# Side-chain substitutions in a minibinder against a Streptomyces cobalamin-dependent protein

The starting design was an 87-residue minibinder that rested its third and fourth helices and its C-terminal tail against a cobalamin-dependent protein from Streptomyces. All structures and binding effects were computed, not measured.

Target sequence: MELPTAGLKVLVTGTASDSHTWNLVYLQLFVEELGHRVVNLGPCVTGELLAEGCRRHRPDLVVMSSVNGHGYRDGLTAVTRLRAEPSLAGTPLVVGGKLGVAGERDPERAALLLAAGCDAVFDDGDLDGLRDFLTATARGALGPRADRTRAEGGRPDAVLPAGSSA

Starting binder sequence: MTLEEIRSVLKELQAKNDYAAIRSFFLEAEDVDPDVEGHVRFGRKMVERGESDEIINDFASFIIYEISMIINGEPPSEEEAENLIPF

Computed backbone of the complex, before any changes:
Amino acid sequence: MELPTAGLKVLVTGTASDSHTWNLVYLQLFVEELGHRVVNLGPCVTGELLAEGCRRHRPDLVVMSSVNGHGYRDGLTAVTRLRAEPSLAGTPLVVGGKLGVAGERDPERAALLLAAGCDAVFDDGDLDGLRDFLTATARGALGPRADRTRAEGGRPDAVLPAGSSA
Amino acid sequence: MTLEEIRSVLKELQAKNDYAAIRSFFLEAEDVDPDVEGHVRFGRKMVERGESDEIINDFASFIIYEISMIINGEPPSEEEAENLIPF
């Protein structure tokens, strides 16, 4: 079964200390409904396992989820590991879920994640924010088609005959 | 179905360990409060895809947690939250 032709390859993963699985299944269904292909690494994924997964699967985006209250710590370790490996340093990564104990949001720890190279933090259950991030990523905000003139209605298909519809 | 009705039904079914009824809830629920309609729809997808009882039950716990946040403005107590698997 193939994803829609415009879809991303999204790597969905848990964190090192978190054995929860339901959140990863939820995210897989959510991302697939938006038209993307998902590789789900499951729970208990260390920074080294994440790096191995990124090398193997070459995802367009990593979506990391934690719901056990240690997500800020585990996320920081994971993003630091990816950014330290040159071939993976440019892989976009977002972290979300119940990252703090009892769901407490911690702006200072979110800022540390961003400073370490995380592309976004969704620590308030903001699935609309994740949807928007995926949509922007799929439209080539990260790809070679970032072109200022596209804002006025340009088409993404580049090498078509003059008579093709677009 | 209101938020309180959904929460009450799921809690009762979990207390009985009636996982078949939890699956039936997700398959049959209609006119669900918009604040959790998307979550209930995904529960239905999990059931339809044959996800395990454990995953379906944990997701039901997540919905209960979300409704508690909406109604009460805060999660369950810290000790209860550690026994629930919130998103």

On binder helix 3, H39, F42 and M46 together covered target V25, Y26, L29 and F30. Beside them, binder R41 and K45 formed salt bridges with target E33, and binder R49 with target E32. On helix 4, I55, D58, F59 and F62 gathered around target W22, while F87 in the tail reached target W22, L27, V67 and L127. This design was the first lead, and each variant was built from the current lead and compared with it.

## 1. K45Y+R49P

Put simply, K45Y+R49P was predicted to make the binder stick far less tightly. Both original residues had lain against target L29 and paired with a target glutamate, and the variant could not be placed reliably. Losing two salt bridges may have mattered, as may putting proline in helix 3, but the effects were not separated.

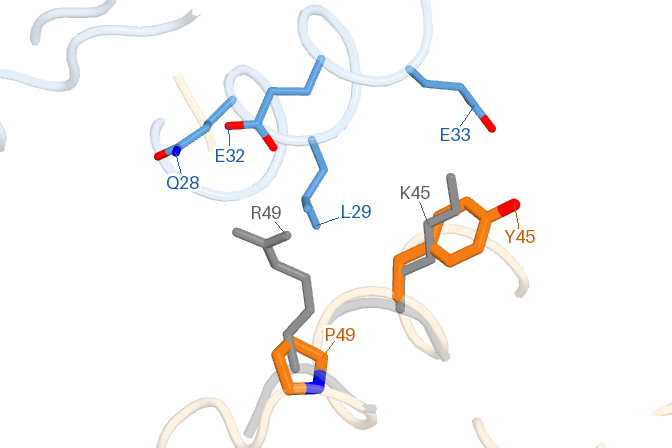
K45Y+R49P overlaid on the lead's pose, with old side chains in gray, new ones in orange, and target Q28, L29, E32 and E33 in blue. Here and below, any dashes link polar atoms that lie close in one sampled model; some don't hold up in repeat predictions, and the text doesn't count them.

## 2. F62N

Against the current lead, F62N lost heavily on predicted binding. Binder F62 had rested against target W22, and no dependable complex emerged with asparagine. A small polar amide was probably a poor replacement for a phenyl ring beside the broad indole.

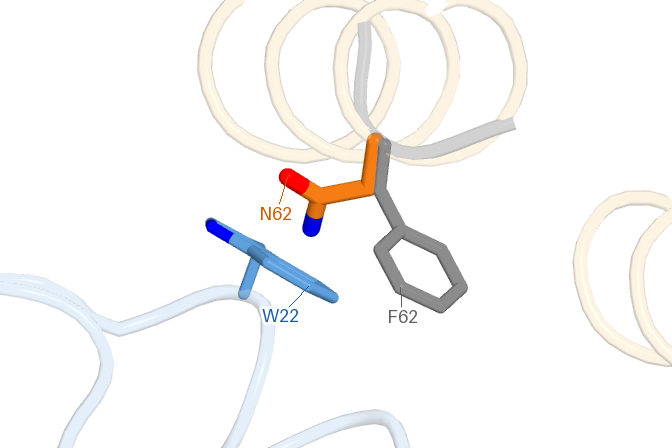
F62N overlaid on the lead's pose beside target W22.

## 3. F42K+E51F

The F42K+E51F change seemed to hurt modelled binding. Binder F42 had contacted target Y26, F30 and E33. Lysine lay along Y26 and L29 and formed a salt bridge with E33, but no longer reached F30. Binder position 51 touched target V25 before and after. Reduced nonpolar cover of F30 was a plausible cost, although E51F may have contributed.

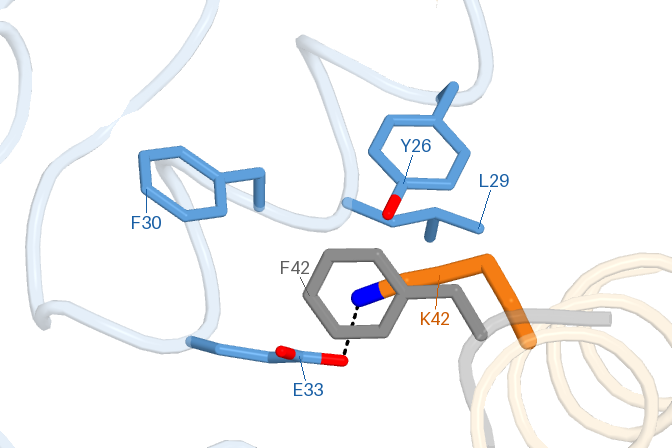
F42K with target Y26, L29, F30 and E33.

## 4. K45H+F59W

With K45H+F59W, predicted affinity fell sharply. Binder K45 had contacted target L29 and paired with E33, while binder F59 had met target W22 and Y26. The variant's placement was uncertain. Histidine, shorter and mostly neutral, may have lost the salt bridge, or tryptophan may have crowded the two target rings.

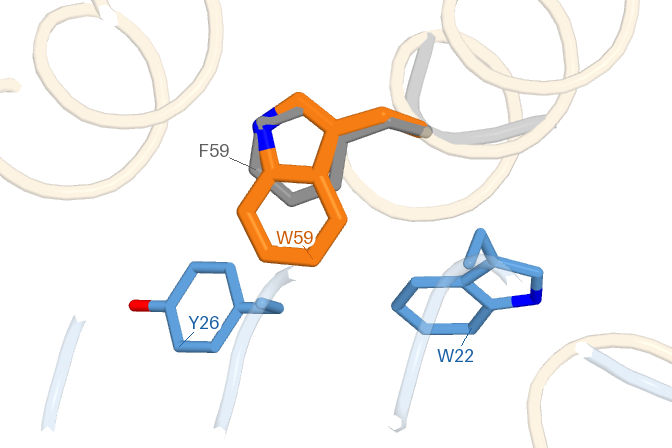
F59W overlaid on the lead's pose near target W22 and Y26.

## 5. F42K+F87T

The bottom line on F42K+F87T was much poorer computed binding. The pair removed one aromatic ring from target Y26 and F30 and another from target W22, L27, V67 and L127, leaving no well-defined complex. The drop exceeded that of design 3, which also carried F42K. This suggested a cost for threonine in the tail, though neither design isolated it.

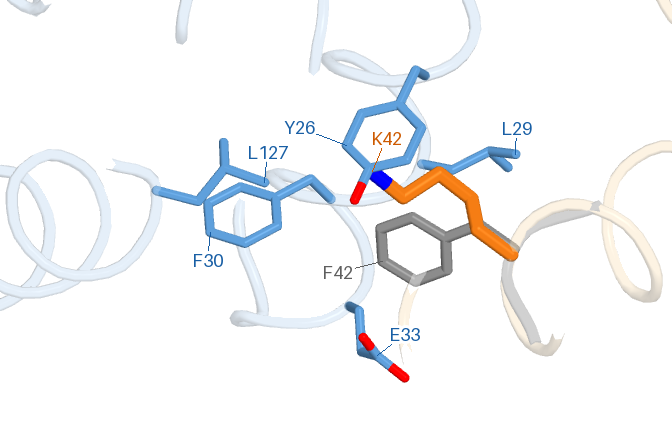
F42K overlaid on the lead's pose, with target Y26, L29, F30, E33 and L127.

## 6. F42D

The binder was altered by F42D, and its predicted grip was thereby greatly loosened. The variant had no trustworthy binding mode. Aspartate offered little to replace the ring's contact with target Y26 and F30, and its negative charge may have been repelled by target E33.

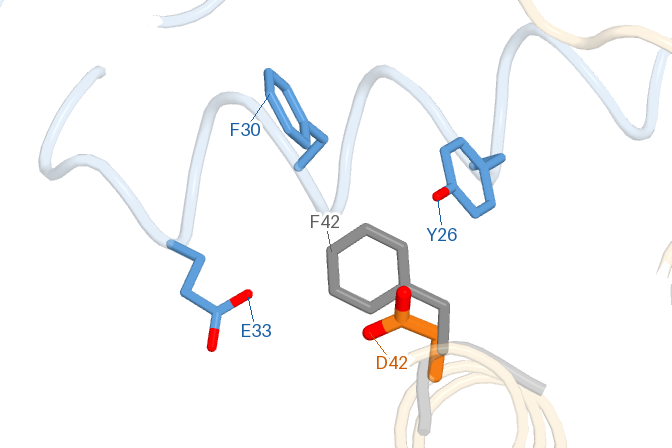
F42D with target Y26, F30 and E33.

## 7. F42R

In short, F42R was expected to make the binder hold far less tightly. Arginine could in principle have paired with target E33, but the prediction did not settle on a clear arrangement. Since both charges fared badly at binder position 42, the nonpolar surface of target Y26 and F30 probably mattered more than the neighboring acid.

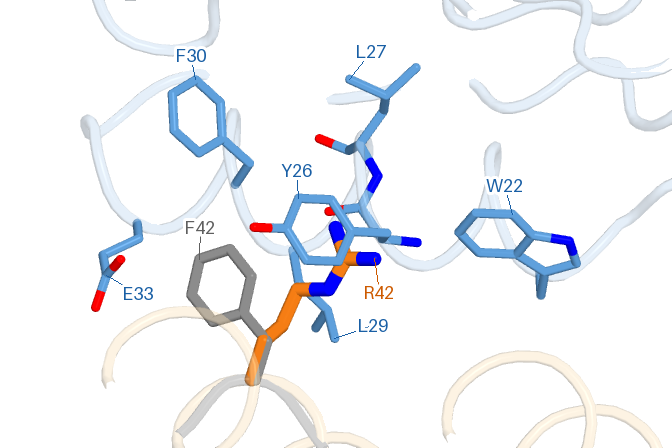
F42R overlaid on the lead's pose, with target residues including Y26, L29, F30 and E33.

## 8. R41E+F42S

Compared with the current lead, R41E+F42S lost on predicted binding by a wide margin. R41E reversed a charge that had paired with target E33, and F42S left only a small hydroxyl-bearing side chain where a ring had met target Y26 and F30. Either could have been damaging, and the new contacts could not be assigned.

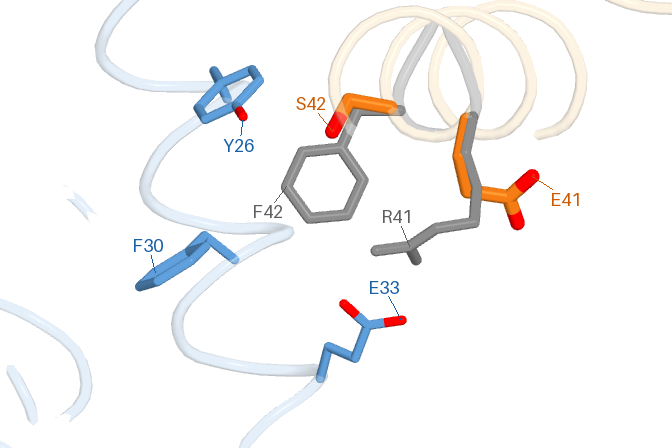
R41E+F42S overlaid on the lead's pose near target Y26, F30 and E33.

## 9. F42I

The F42I change appeared to help computed binding. Isoleucine kept the contacts with target Y26 and F30 and exchanged the one with E33 for L29. Nearby, binder K45 gained packing against target E33, while binder M46 lost touch with target L29. A compact, branched hydrocarbon may have fitted this nonpolar patch better than the longer ring. F42I was carried forward, and this design became the current lead.

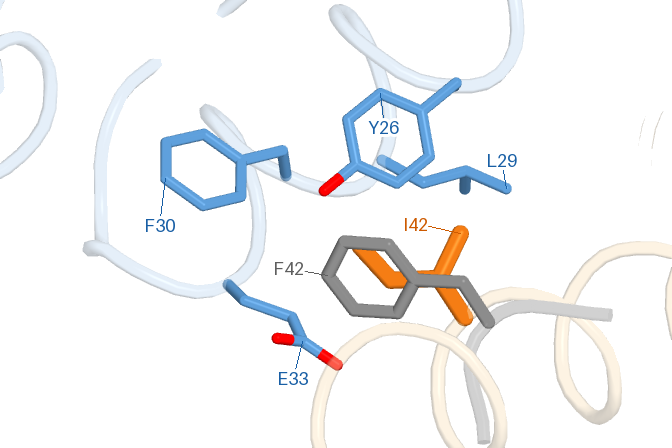
F42I with target Y26, L29, F30 and E33.

## 10. I85S

With I85S, predicted affinity stayed about where it was. In the lead, binder I85 only grazed target H20 and V67, and serine kept a faint contact with H20. Binder F87 also lost its contact with target W22. Position 85 apparently contributed little in this arrangement, and the substitution was not kept.

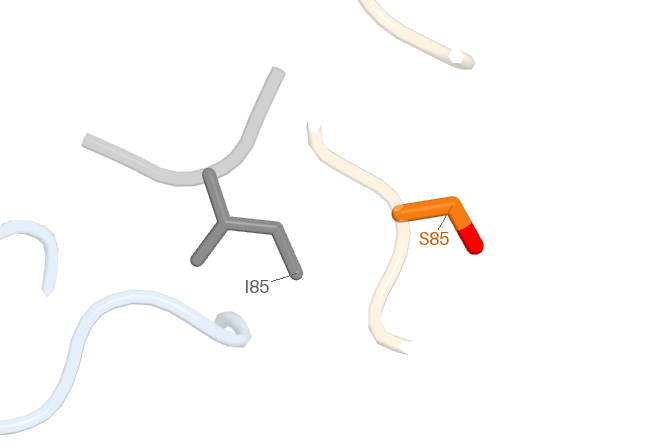
I85S with the earlier binder overlaid on the new pose and no target residue near enough to draw.

## 11. P86Y

The net result of P86Y was essentially unaffected binding in the model. Binder P86 had brushed target W22 and V67, whereas tyrosine found no lasting partner. The binder shifted, and its F87 again left target W22. The added ring seemed to offer nothing useful, and the lead was unchanged.

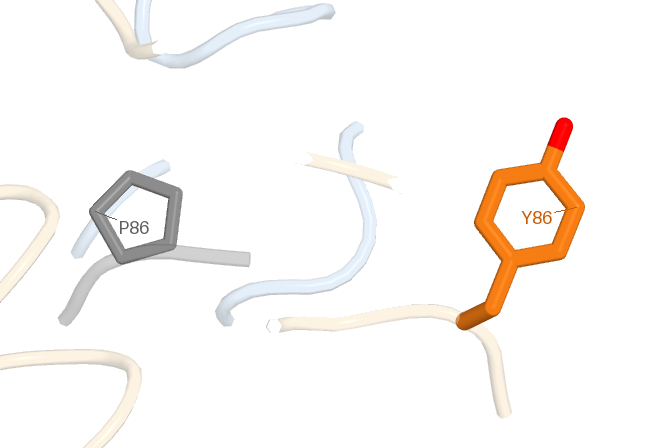
P86Y with the earlier binder overlaid on the new pose and no target residue within drawing range.

## 12. D58M

The binder received D58M, and its modelled grip loosened severely. Binder D58 had lain against target W22, and the methionine variant could not be positioned with confidence. That contact did not explain the loss, since methionine usually suits an aromatic neighbor. Extra hydrophobicity near W22 was evidently no guarantee of a better prediction.

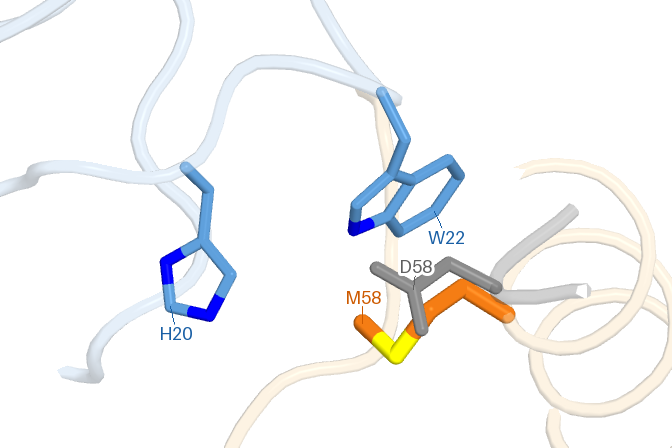
D58M with target H20 and W22.

## 13. I42W+F87W

Put plainly, I42W+F87W was predicted to make the binder stick much more weakly. In the lead, binder I42 sat against target Y26, L29 and F30, and binder F87 against target W22. The variant gave no reliable complex. Tryptophan may have been too bulky at either site or at both.

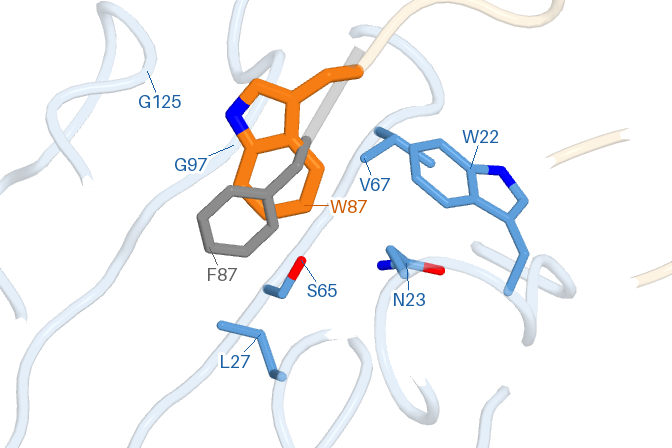
F87W overlaid on the lead's pose, with target W22, N23, L27, S65, V67, G97 and G125.

## 14. F62I

Against the current lead, F62I fell far behind on predicted binding. As in design 2, replacing the ring that met target W22 left the binding mode unresolved. Because isoleucine is nonpolar, the two results together suggested that binder position 62 needed the reach or flat face of phenylalanine, beyond hydrophobicity alone.

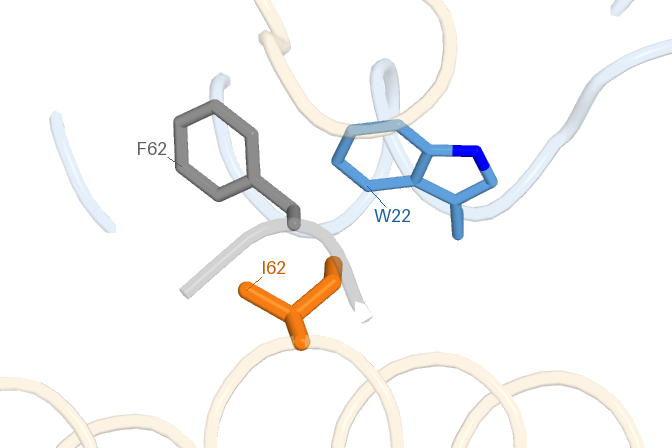
F62I beside target W22.

## 15. K11R+F59Q

The K11R+F59Q change seemed to help predicted binding greatly. Binder F59 had packed against target W22 and Y26, whereas glutamine hydrogen-bonded to W22 and still lay against Y26. The binder shifted, bringing its F62 onto target Y26 and its P86 onto target N23 and Y26. Packing was lost between binder H39 and target Y26, and between binder F87 and target W22.

Binder position 11, on helix 1, had no persistent target contact as either lysine or arginine. F59Q was therefore the likelier cause, perhaps because a slimmer side chain added a directional bond and let its neighbors settle, but it was not tested alone. Both substitutions were kept.

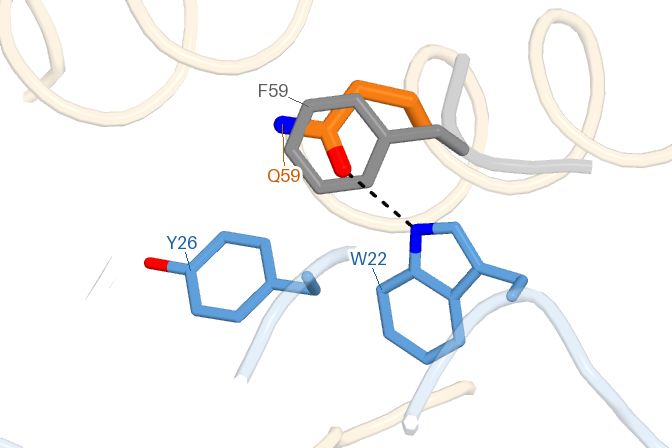
F59Q with target W22 and Y26.

## The final design and what the target favored

The best design overall was design 15, which carried K11R+F42I+F59Q and ranked far above the start in predicted binding.

Final binder sequence: MTLEEIRSVLRELQAKNDYAAIRSFFLEAEDVDPDVEGHVRIGRKMVERGESDEIINDQASFIIYEISMIINGEPPSEEEAENLIPF

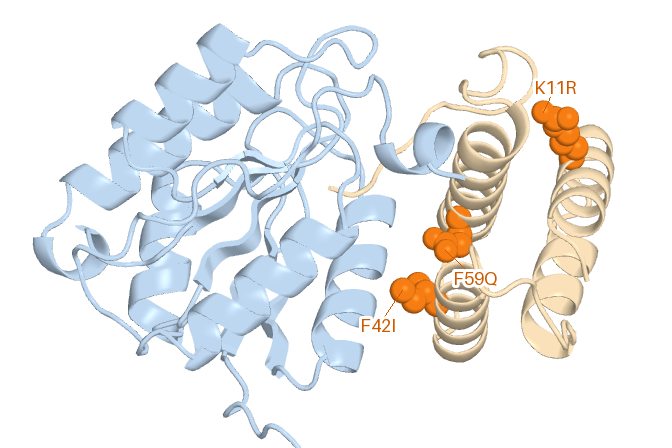
The whole final complex, with the target in pale blue, the binder in pale orange and the side chains that differ from the start as orange spheres.

Its interface was modelled with confidence and centered on target W22 and Y26. Here the predictions favored an aromatic ring at binder position 62 and a hydrogen-bonding glutamine at 59, each touching both target rings, and preferred aspartate to methionine at 58. Binder M46, I55 and L84 added packing around W22, and binder H39 hydrogen-bonded to Y26.

Along helix 3, the predictions favored a medium-sized nonpolar side chain at position 42, with isoleucine the best of those tried against target Y26, L29 and F30. Binder R41 and K45 supplied positive charge for target E33, although they were only ever changed in pairs with other substitutions.

In the final tail, binder P86 contacted target W22, N23, Y26 and L127 and made a backbone hydrogen bond to target S65. Binder F87 lay in a largely nonpolar site that included target L27, V63, V94, V95, F122 and L130, with a backbone hydrogen bond to target G125. Positions 85 and 86 had tolerated change earlier, but that tolerance may not extend to this more engaged tail.

The predictions disfavored charge at binder position 42 and loss of the ring at 62. On the weaker evidence of paired substitutions, they also argued against proline in helix 3, removal of the basic residues facing the target's glutamates, threonine at 87, and tryptophan at 42, 59 or 87.